# Minibinder design against a Pseudomonas LysR substrate-binding domain

The target was a LysR substrate-binding domain-containing protein from Pseudomonas, possibly represented here by a single domain. The binder was a 70-residue minibinder.

Target sequence: MRTSPARNGTHLESSCNGPLEALALQESDVAVRIRRPTEAAVVTRHVGDLRIGLYATPELLLRHGVPNTHADLARYPLIGPDRNLAEVMFLEQNGFVCVPERMALRTDDHLAQFAALRAGVGVGVCAEQLARRHGLVRVLPQAVAFSVDVWVAMHGDLRRVRRIGLVFEALGAALSAFLAAPRVN

Starting binder: DFPPLFLAFWIIYFLGFEFFSDPDSDFYDDDDDDFFFYEYTIKAKDGSKARIHAYVKDDDLYIYVYKKKK

In silico complex, binder last:
């Protein structure tokens, strides 16, 4: 259960319970968004897209073979969400059906999912840009492939604050380079 | 309207590699609280540095820029 009442309460707590600094913490200097910011007073920069696919370690694929069709995944251990139904539905809409009896690990902790993926526990989703850094092999590239655009944004009145402008530019440049990494093969 | 929260995680994980000086270091996240926040030092090309706090809320990553530090 480790639920979200603290999240909602934390928003109100930060507004009501904390000092003015806690309220200011909810109004950030820079944001990284997966949706295009539409507020009129915001400076935005599109930095690229996260490219998501299914991955596994080479060692896991040596043990199980390389899957050729989505149906072949019935023979593979899988990694995926536990109780996050929105994530489950989103993954299914994008071609990854999380069959409960095949899940070698179910967790909503994405650090744990990624650690398990790197350890060869099963087949799971990963951003191509990170998978490449970790020697992971893409599987079913025609069946599971989607992308999410990424923007960096800041309030327009902060553009002239030197330290915030430096962060905006450095973050934008680093994210652009990371997201632009060439596709493997 | 259900973008997966793990998308913000991939950005946070990358930030740990890019803005920490040790590429073998794991970045840390906070406990099991609703807020996951991280602290990084961003170094610009001219050598100037800025410290930031980054946290995830909903599907977005929010960043506060600090200049001072001890």
């Amino acid at each position: 259960m480790r639920t979200s009442p603290a999240r909602n309460g934390t928003h109100l707590e930060s507004s009501c319970n904390g000092p003015l600094e806690a309220l200011a913490l909810q109004e950030s200097d820079v944001a990284v968004r997966i949706r295009r910011p539409t507020e009129a007073a915001v400076v935005t920069r599109h930095v690229g897209d996260l490219r998501i696919g299914l991955y596994a370690t080479p060692e896991l694929l040596l043990r199980h073979g390389v899957p050729n069709t989505h149906a072949d995944l019935a023979r593979y251990p899988l990694i995926g969400p536990d109780r996050n139904l929105a994530e489950v539905m989103f993954l299914e809409q994008n071609g990854f059906v999380c069959v409960p009896e095949r899940m070698a690990l179910r967790t909503d902790d994405h650090l744990a999912q990624f650690a398990a993926l790197r350890a060869g526990v099963g087949v799971g989703v990963c951003a191509e840009q990170l998978a490449r850094r970790h020697g992971l092999v893409r599987v079913l590239p025609q069946a599971v492939a989607f992308s999410v655009d990424v923007w960096v944004a800041m309030h327009g009145d902060l553009r002239r604050v030197r330290r915030i402008g430096l962060v905006f530019e450095a973050l934008g440049a680093a994210l652009s380079a990371f997201l632009a990494a060439p596709r493997v093969n | 309207d259900f973008p997966p929260l793990f998308l913000a995680f991939w950005i946070i994980y990358f930030l740990g590699f890019e803005f920490f000086s040790d590429p073998d270091s794991d970045f840390y996240d906070d406990d099991d609280d609703d807020f996951f926040f991280y602290e990084y030092t961003i170094k610009a090309k001219d050598g100037s540095k800025a410290r930031i706090h980054a946290y995830v809320k909903d599907d977005d990553l929010y960043i506060y820029v600090y200049k001072k530090k001890k």

The site had two main parts. The binder's first helix lay in a largely hydrophobic patch including target Leu50, Phe114, Leu130 and Leu175. Its third strand paired with target Asp29 to Val32, beside the target helix carrying Arg162, Arg163 and Val167. All structures and binding outcomes here were predicted, not measured.

## 1. W10H and Y66K

The W10H/Y66K variant looked like a better predicted binder than the starting design and became the current lead. In the binder's helix, His10 kept tryptophan's contacts with target Leu50, Cys126, Ala127 and Leu130, gave up Phe114, and hydrogen-bonded to the Ala127 backbone. Binder loop position 66, previously without a steady partner, gained a backbone hydrogen bond to target Arg163. Either bond may have helped, but the pose also shifted and neither mutation was tested alone.

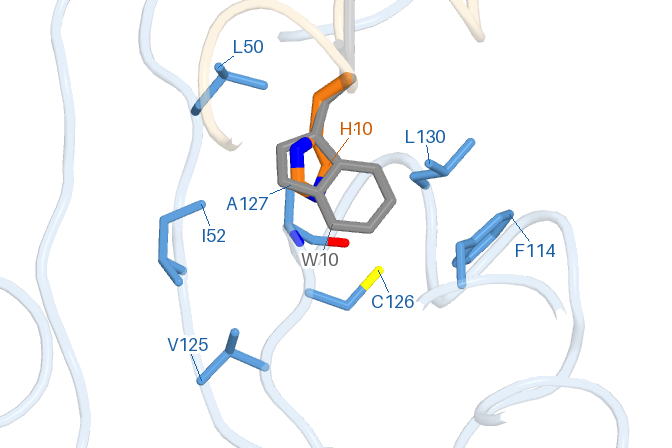
W10H near target Leu50, Phe114, Ala127 and Leu130, with the old side chain gray, the new one orange and target residues blue. Throughout, dashed lines are the polar contacts of just the one model drawn; the text goes by what most predictions agree on, which may be fewer bonds.

## 2. F6H and D46A

With F6H and D46A, the target was predicted to be held more weakly, so both were dropped. Binder Phe6 had packed against target Ile52, His110 and Val125. In a shifted pose, the more polar histidine kept His110 and reached Glu87 but left the hydrophobic partners. Binder Ala46 could not form aspartate's salt bridge to target Arg162. Either loss could have been responsible.

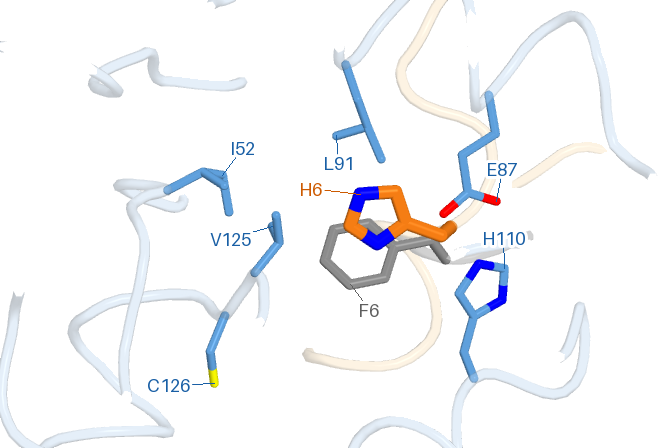
F6H with target Ile52, Glu87, His110 and Val125.

## 3. A50F

According to the model, A50F likely enhanced binding, and it joined the current lead. Alanine on the binder's second strand had only grazed target Val167, whereas phenylalanine packed against Arg163, Leu166 and Val167. The ring probably covered nonpolar surface that a methyl group could not reach. Binder Phe6 also gained contacts with target Glu87 and Leu91.

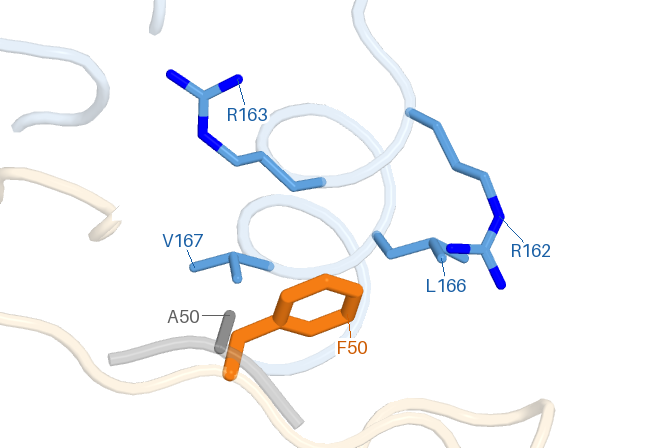
A50F with target Arg163, Leu166 and Val167.

## 4. K67E

The K67E variant was modelled as a worse binder than the current lead and was discarded. Binder Lys67, in the terminal loop, had packed against target Arg163 despite their like charges. Glutamate might have offered a salt bridge, but it made no steady contact. The pose shifted, and binder Phe6 lost target Glu87, Phe90 and Leu91. Packing by lysine's long chain apparently outweighed the charge mismatch.

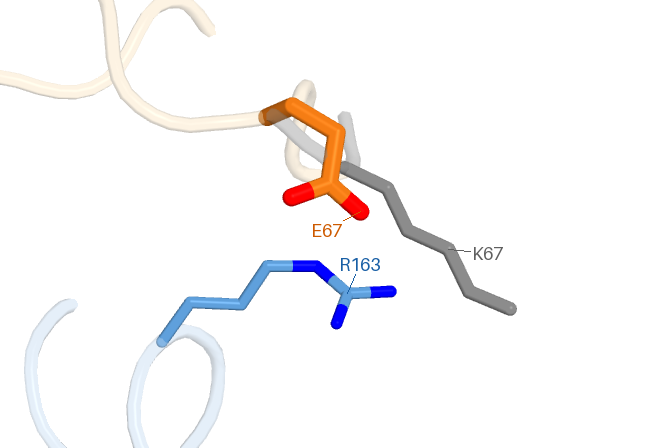
K67E beside target Arg163.

## 5. A44M

Adopting A44M was expected to loosen the hold on the target greatly, so alanine stayed. On the binder's first strand, Ala44 had touched target Leu166, and methionine extended this to Val167 and Ala170. However, the pose moved, and binder Phe6 and Phe17 lost target Phe90 and His134, respectively. The larger side chain may have fitted only by displacing the binder.

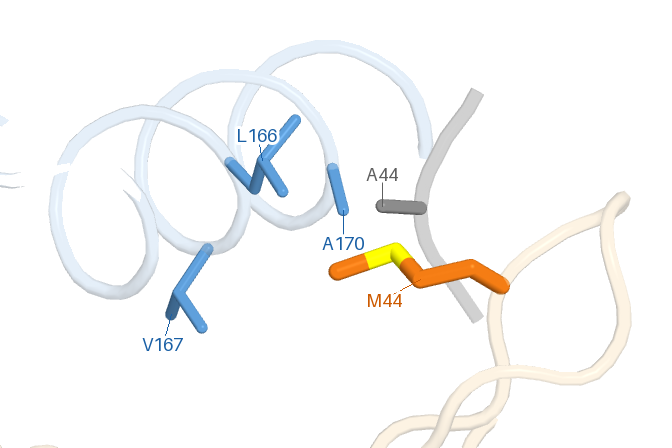
A44M with target Leu166, Val167 and Ala170.

## 6. Y13E

The model suggested that Y13E had little effect on binding, and it was not kept. Tyr13 in the binder's helix had rested against target Leu111, Phe114, Leu130 and His134. Glutamate retained all but His134, perhaps through the nonpolar stem of its side chain. The aromatic ring therefore seemed dispensable.

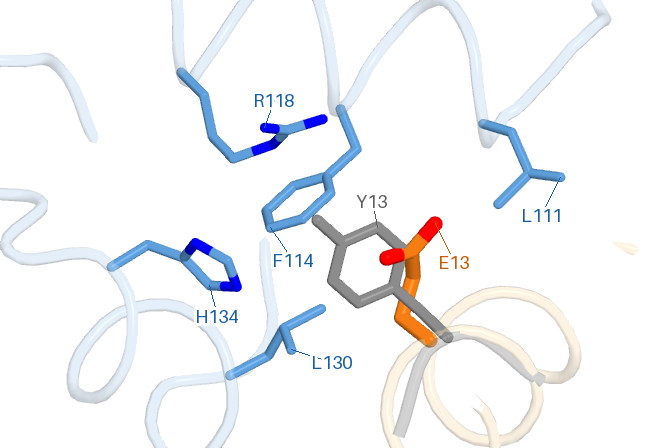
Y13E with target Leu111, Phe114, Leu130 and His134.

## 7. F36A

In the prediction, the F36A variant bound neither better nor worse than the current lead, which stood. Binder loop residue Phe36 had packed against target Thr3, while alanine had no lasting partner. This contact near the target's N-terminus probably contributed little.

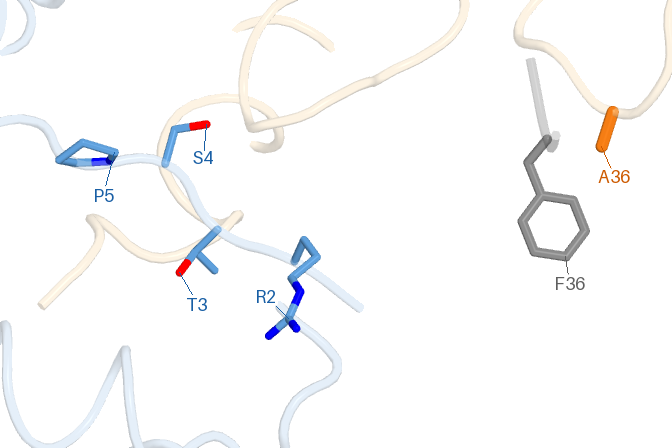
F36A near target Thr3, Ser4 and Pro5.

## 8. K67F

With K67F, the computed hold on the target weakened, and the mutation was rejected. Phenylalanine removed the like charge beside target Arg163 but scarcely reached that residue. As with glutamate, the pose shifted and binder Phe6 lost target Glu87, Phe90 and Leu91. Both replacements gave up lysine's packing, suggesting that it helped seat the binder.

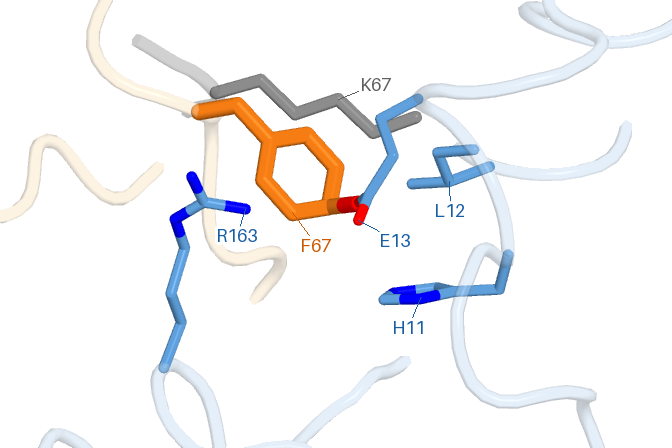
K67F with target Arg163 and Leu12.

## 9. F6I

Going by the model, F6I left binding about the same, so phenylalanine remained. Binder Phe6 had contacted target Ile52, Glu87, Phe90, Leu91 and His110. Isoleucine kept Glu87 and His110 and added Val125, but lost the rest, along with a backbone hydrogen bond to His110. A smaller hydrophobic side chain appeared sufficient here.

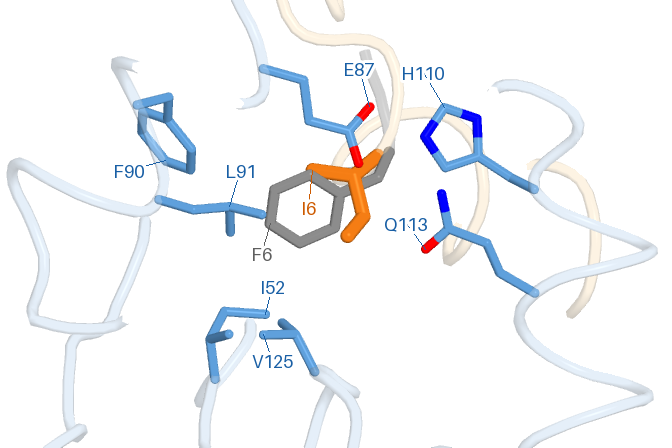
F6I with target Glu87, Phe90, His110 and Val125.

## 10. F35V

The F35V variant was predicted to bind about as well as the current lead and was set aside. Binder loop residue Phe35 had brushed target Pro5, Arg7 and Cys16, whereas valine packed against Leu12 in a shifted pose. Binder Phe2 gained target Phe90 and Val148 while binder Phe6 lost target Phe90 and Leu91, so the changes may have cancelled.

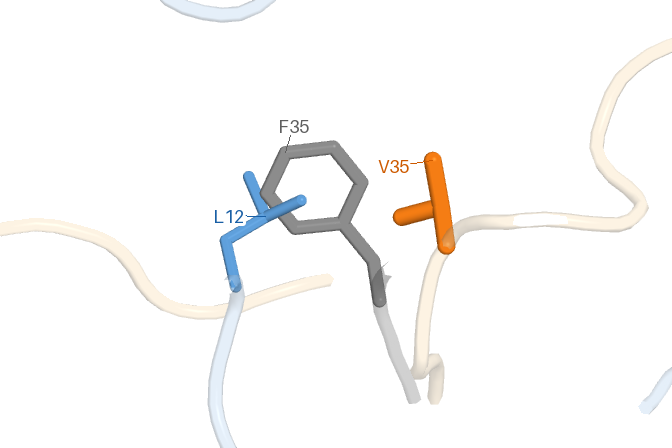
F35V beside target Leu12, with the old binder laid onto the new pose.

## 11. F17E

With F17E adopted, the target was expected to be held more tightly, and this variant became the current lead. Phe17 in the binder's helix had simply leaned on target His134. Glutamate hydrogen-bonded to that histidine and formed a salt bridge with target Arg133. This polar edge of the hydrophobic patch probably suited a carboxylate better than a ring.

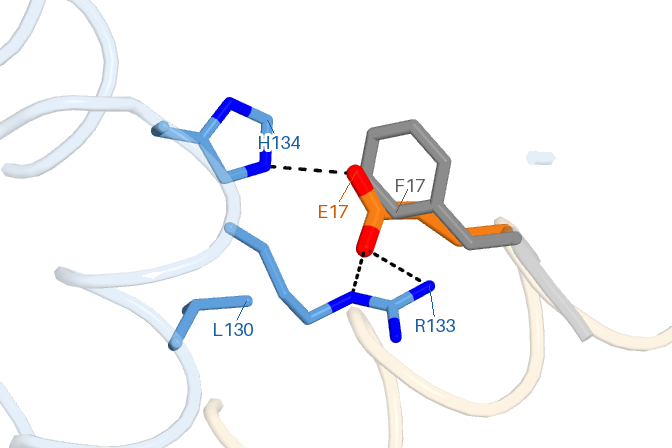
F17E with target Arg133 and His134.

## 12. I11L

By the model's account, I11L made little difference to binding, and it was not carried forward. Ile11 in the binder's helix had packed against target Leu50 and Leu175, while leucine kept only Leu50. Similar size and hydrophobicity probably made the exchange tolerable.

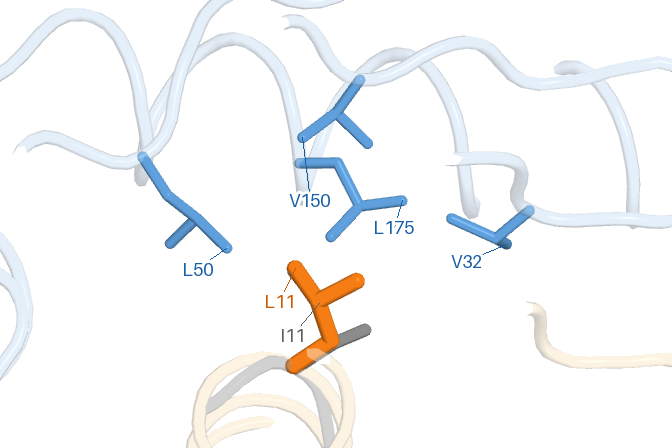
I11L with target Leu50 and Leu175.

## 13. I11L and L61A

The I11L/L61A variant looked like a far worse predicted binder than the current lead and was discarded. Binder Leu11 again kept target Leu50 and lost Leu175, this time adding Val150. On the binder's third strand, Leu61 had packed against target Val32 and hydrogen-bonded to it backbone to backbone. Alanine lost both interactions and touched target Ile34 instead. The pose shifted, costing contacts with target Arg162 and Leu166.

Since I11L alone had been neutral, L61A was the likely cause, at least in this combination. Leucine's bulk may have held the paired strands in place.

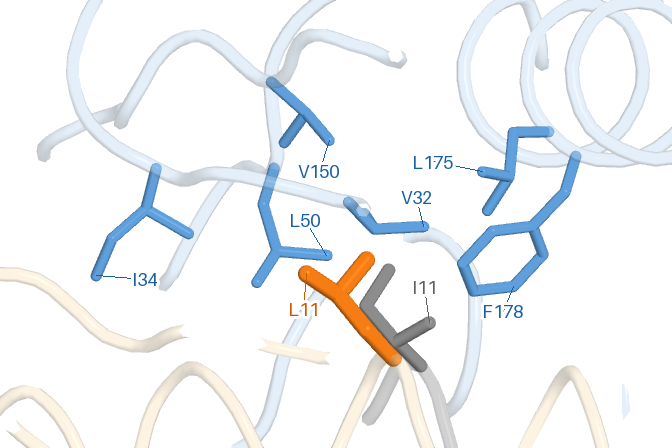
I11L in the I11L/L61A variant, with target Val32, Leu50, Val150 and Leu175.

## 14. Y55F

With Y55F, the modelled hold on the target was about equally tight, so tyrosine stayed. On the binder's second strand, Tyr55 had only just reached target Leu12. Without the hydroxyl, the ring packed against Leu12 and Leu20, and binder Lys45 gained a salt bridge to target Glu169. These added contacts did not explain the unchanged outcome.

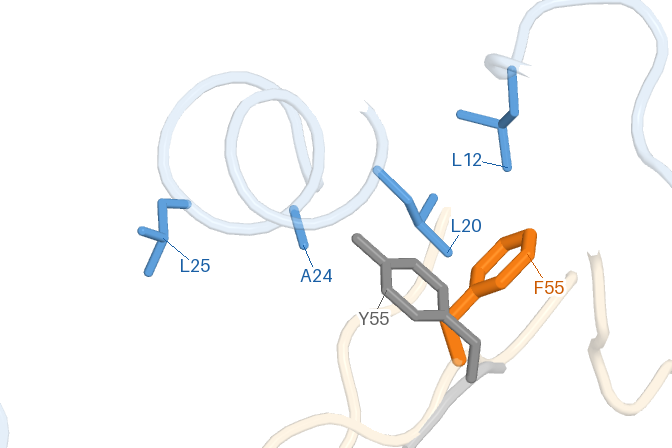
Y55F with target Leu12 and Leu20.

## 15. K57S and L61I

The model indicated that K57S and L61I together had little effect on binding, and neither was kept. Serine at binder position 57 lost lysine's contact with target Glu21. Binder Ile61, unlike alanine, preserved both the packing and the backbone pairing with target Val32. This supported the inference that the position needed hydrophobic bulk.

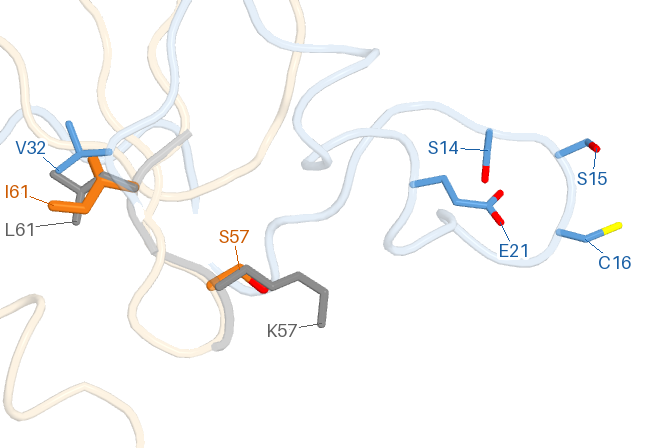
L61I and K57S with target Val32 and Glu21.

## The final design

The best design was the lead from round 11, carrying W10H, Y66K, A50F and F17E. It was predicted to bind far better than the starting design, with a confidently modelled interface.

Final binder: DFPPLFLAFHIIYFLGEEFFSDPDSDFYDDDDDDFFFYEYTIKAKDGSKFRIHAYVKDDDLYIYVKKKKK

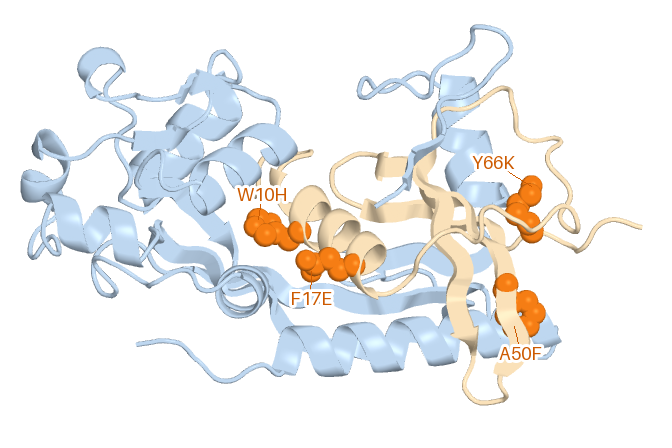
The final complex, with the target pale blue, the binder pale orange and side chains differing from the start as orange spheres.

## What the predictions favored

The predictions favored a mostly hydrophobic binder helix, with positions 6, 7, 9, 11 and 14 covering the target's nonpolar patch. Isoleucine sufficed at 6, leucine at 11 and even glutamate at 13. Glutamate was preferred at binder 17, facing target Arg133 and His134. Binder His10 hydrogen-bonded to target Ala127, although its benefit was never separated from that of Y66K.

Across the rest of the site, the preferred binder paired its third strand with target Asp29 to Val32, using leucine or isoleucine at 61. Against the target helix running from Arg162 to Val167, it placed a large ring at 50, a small side chain at 44 and lysine at 67. Binder positions 35, 36, 55 and 57 seemed permissive.

The predictions argued against added bulk at binder 44, alanine at 61, glutamate or phenylalanine at 67, and combining histidine at 6 with loss of the Asp46 salt bridge. Extra contacts or better-matched charges did not by themselves improve predicted binding.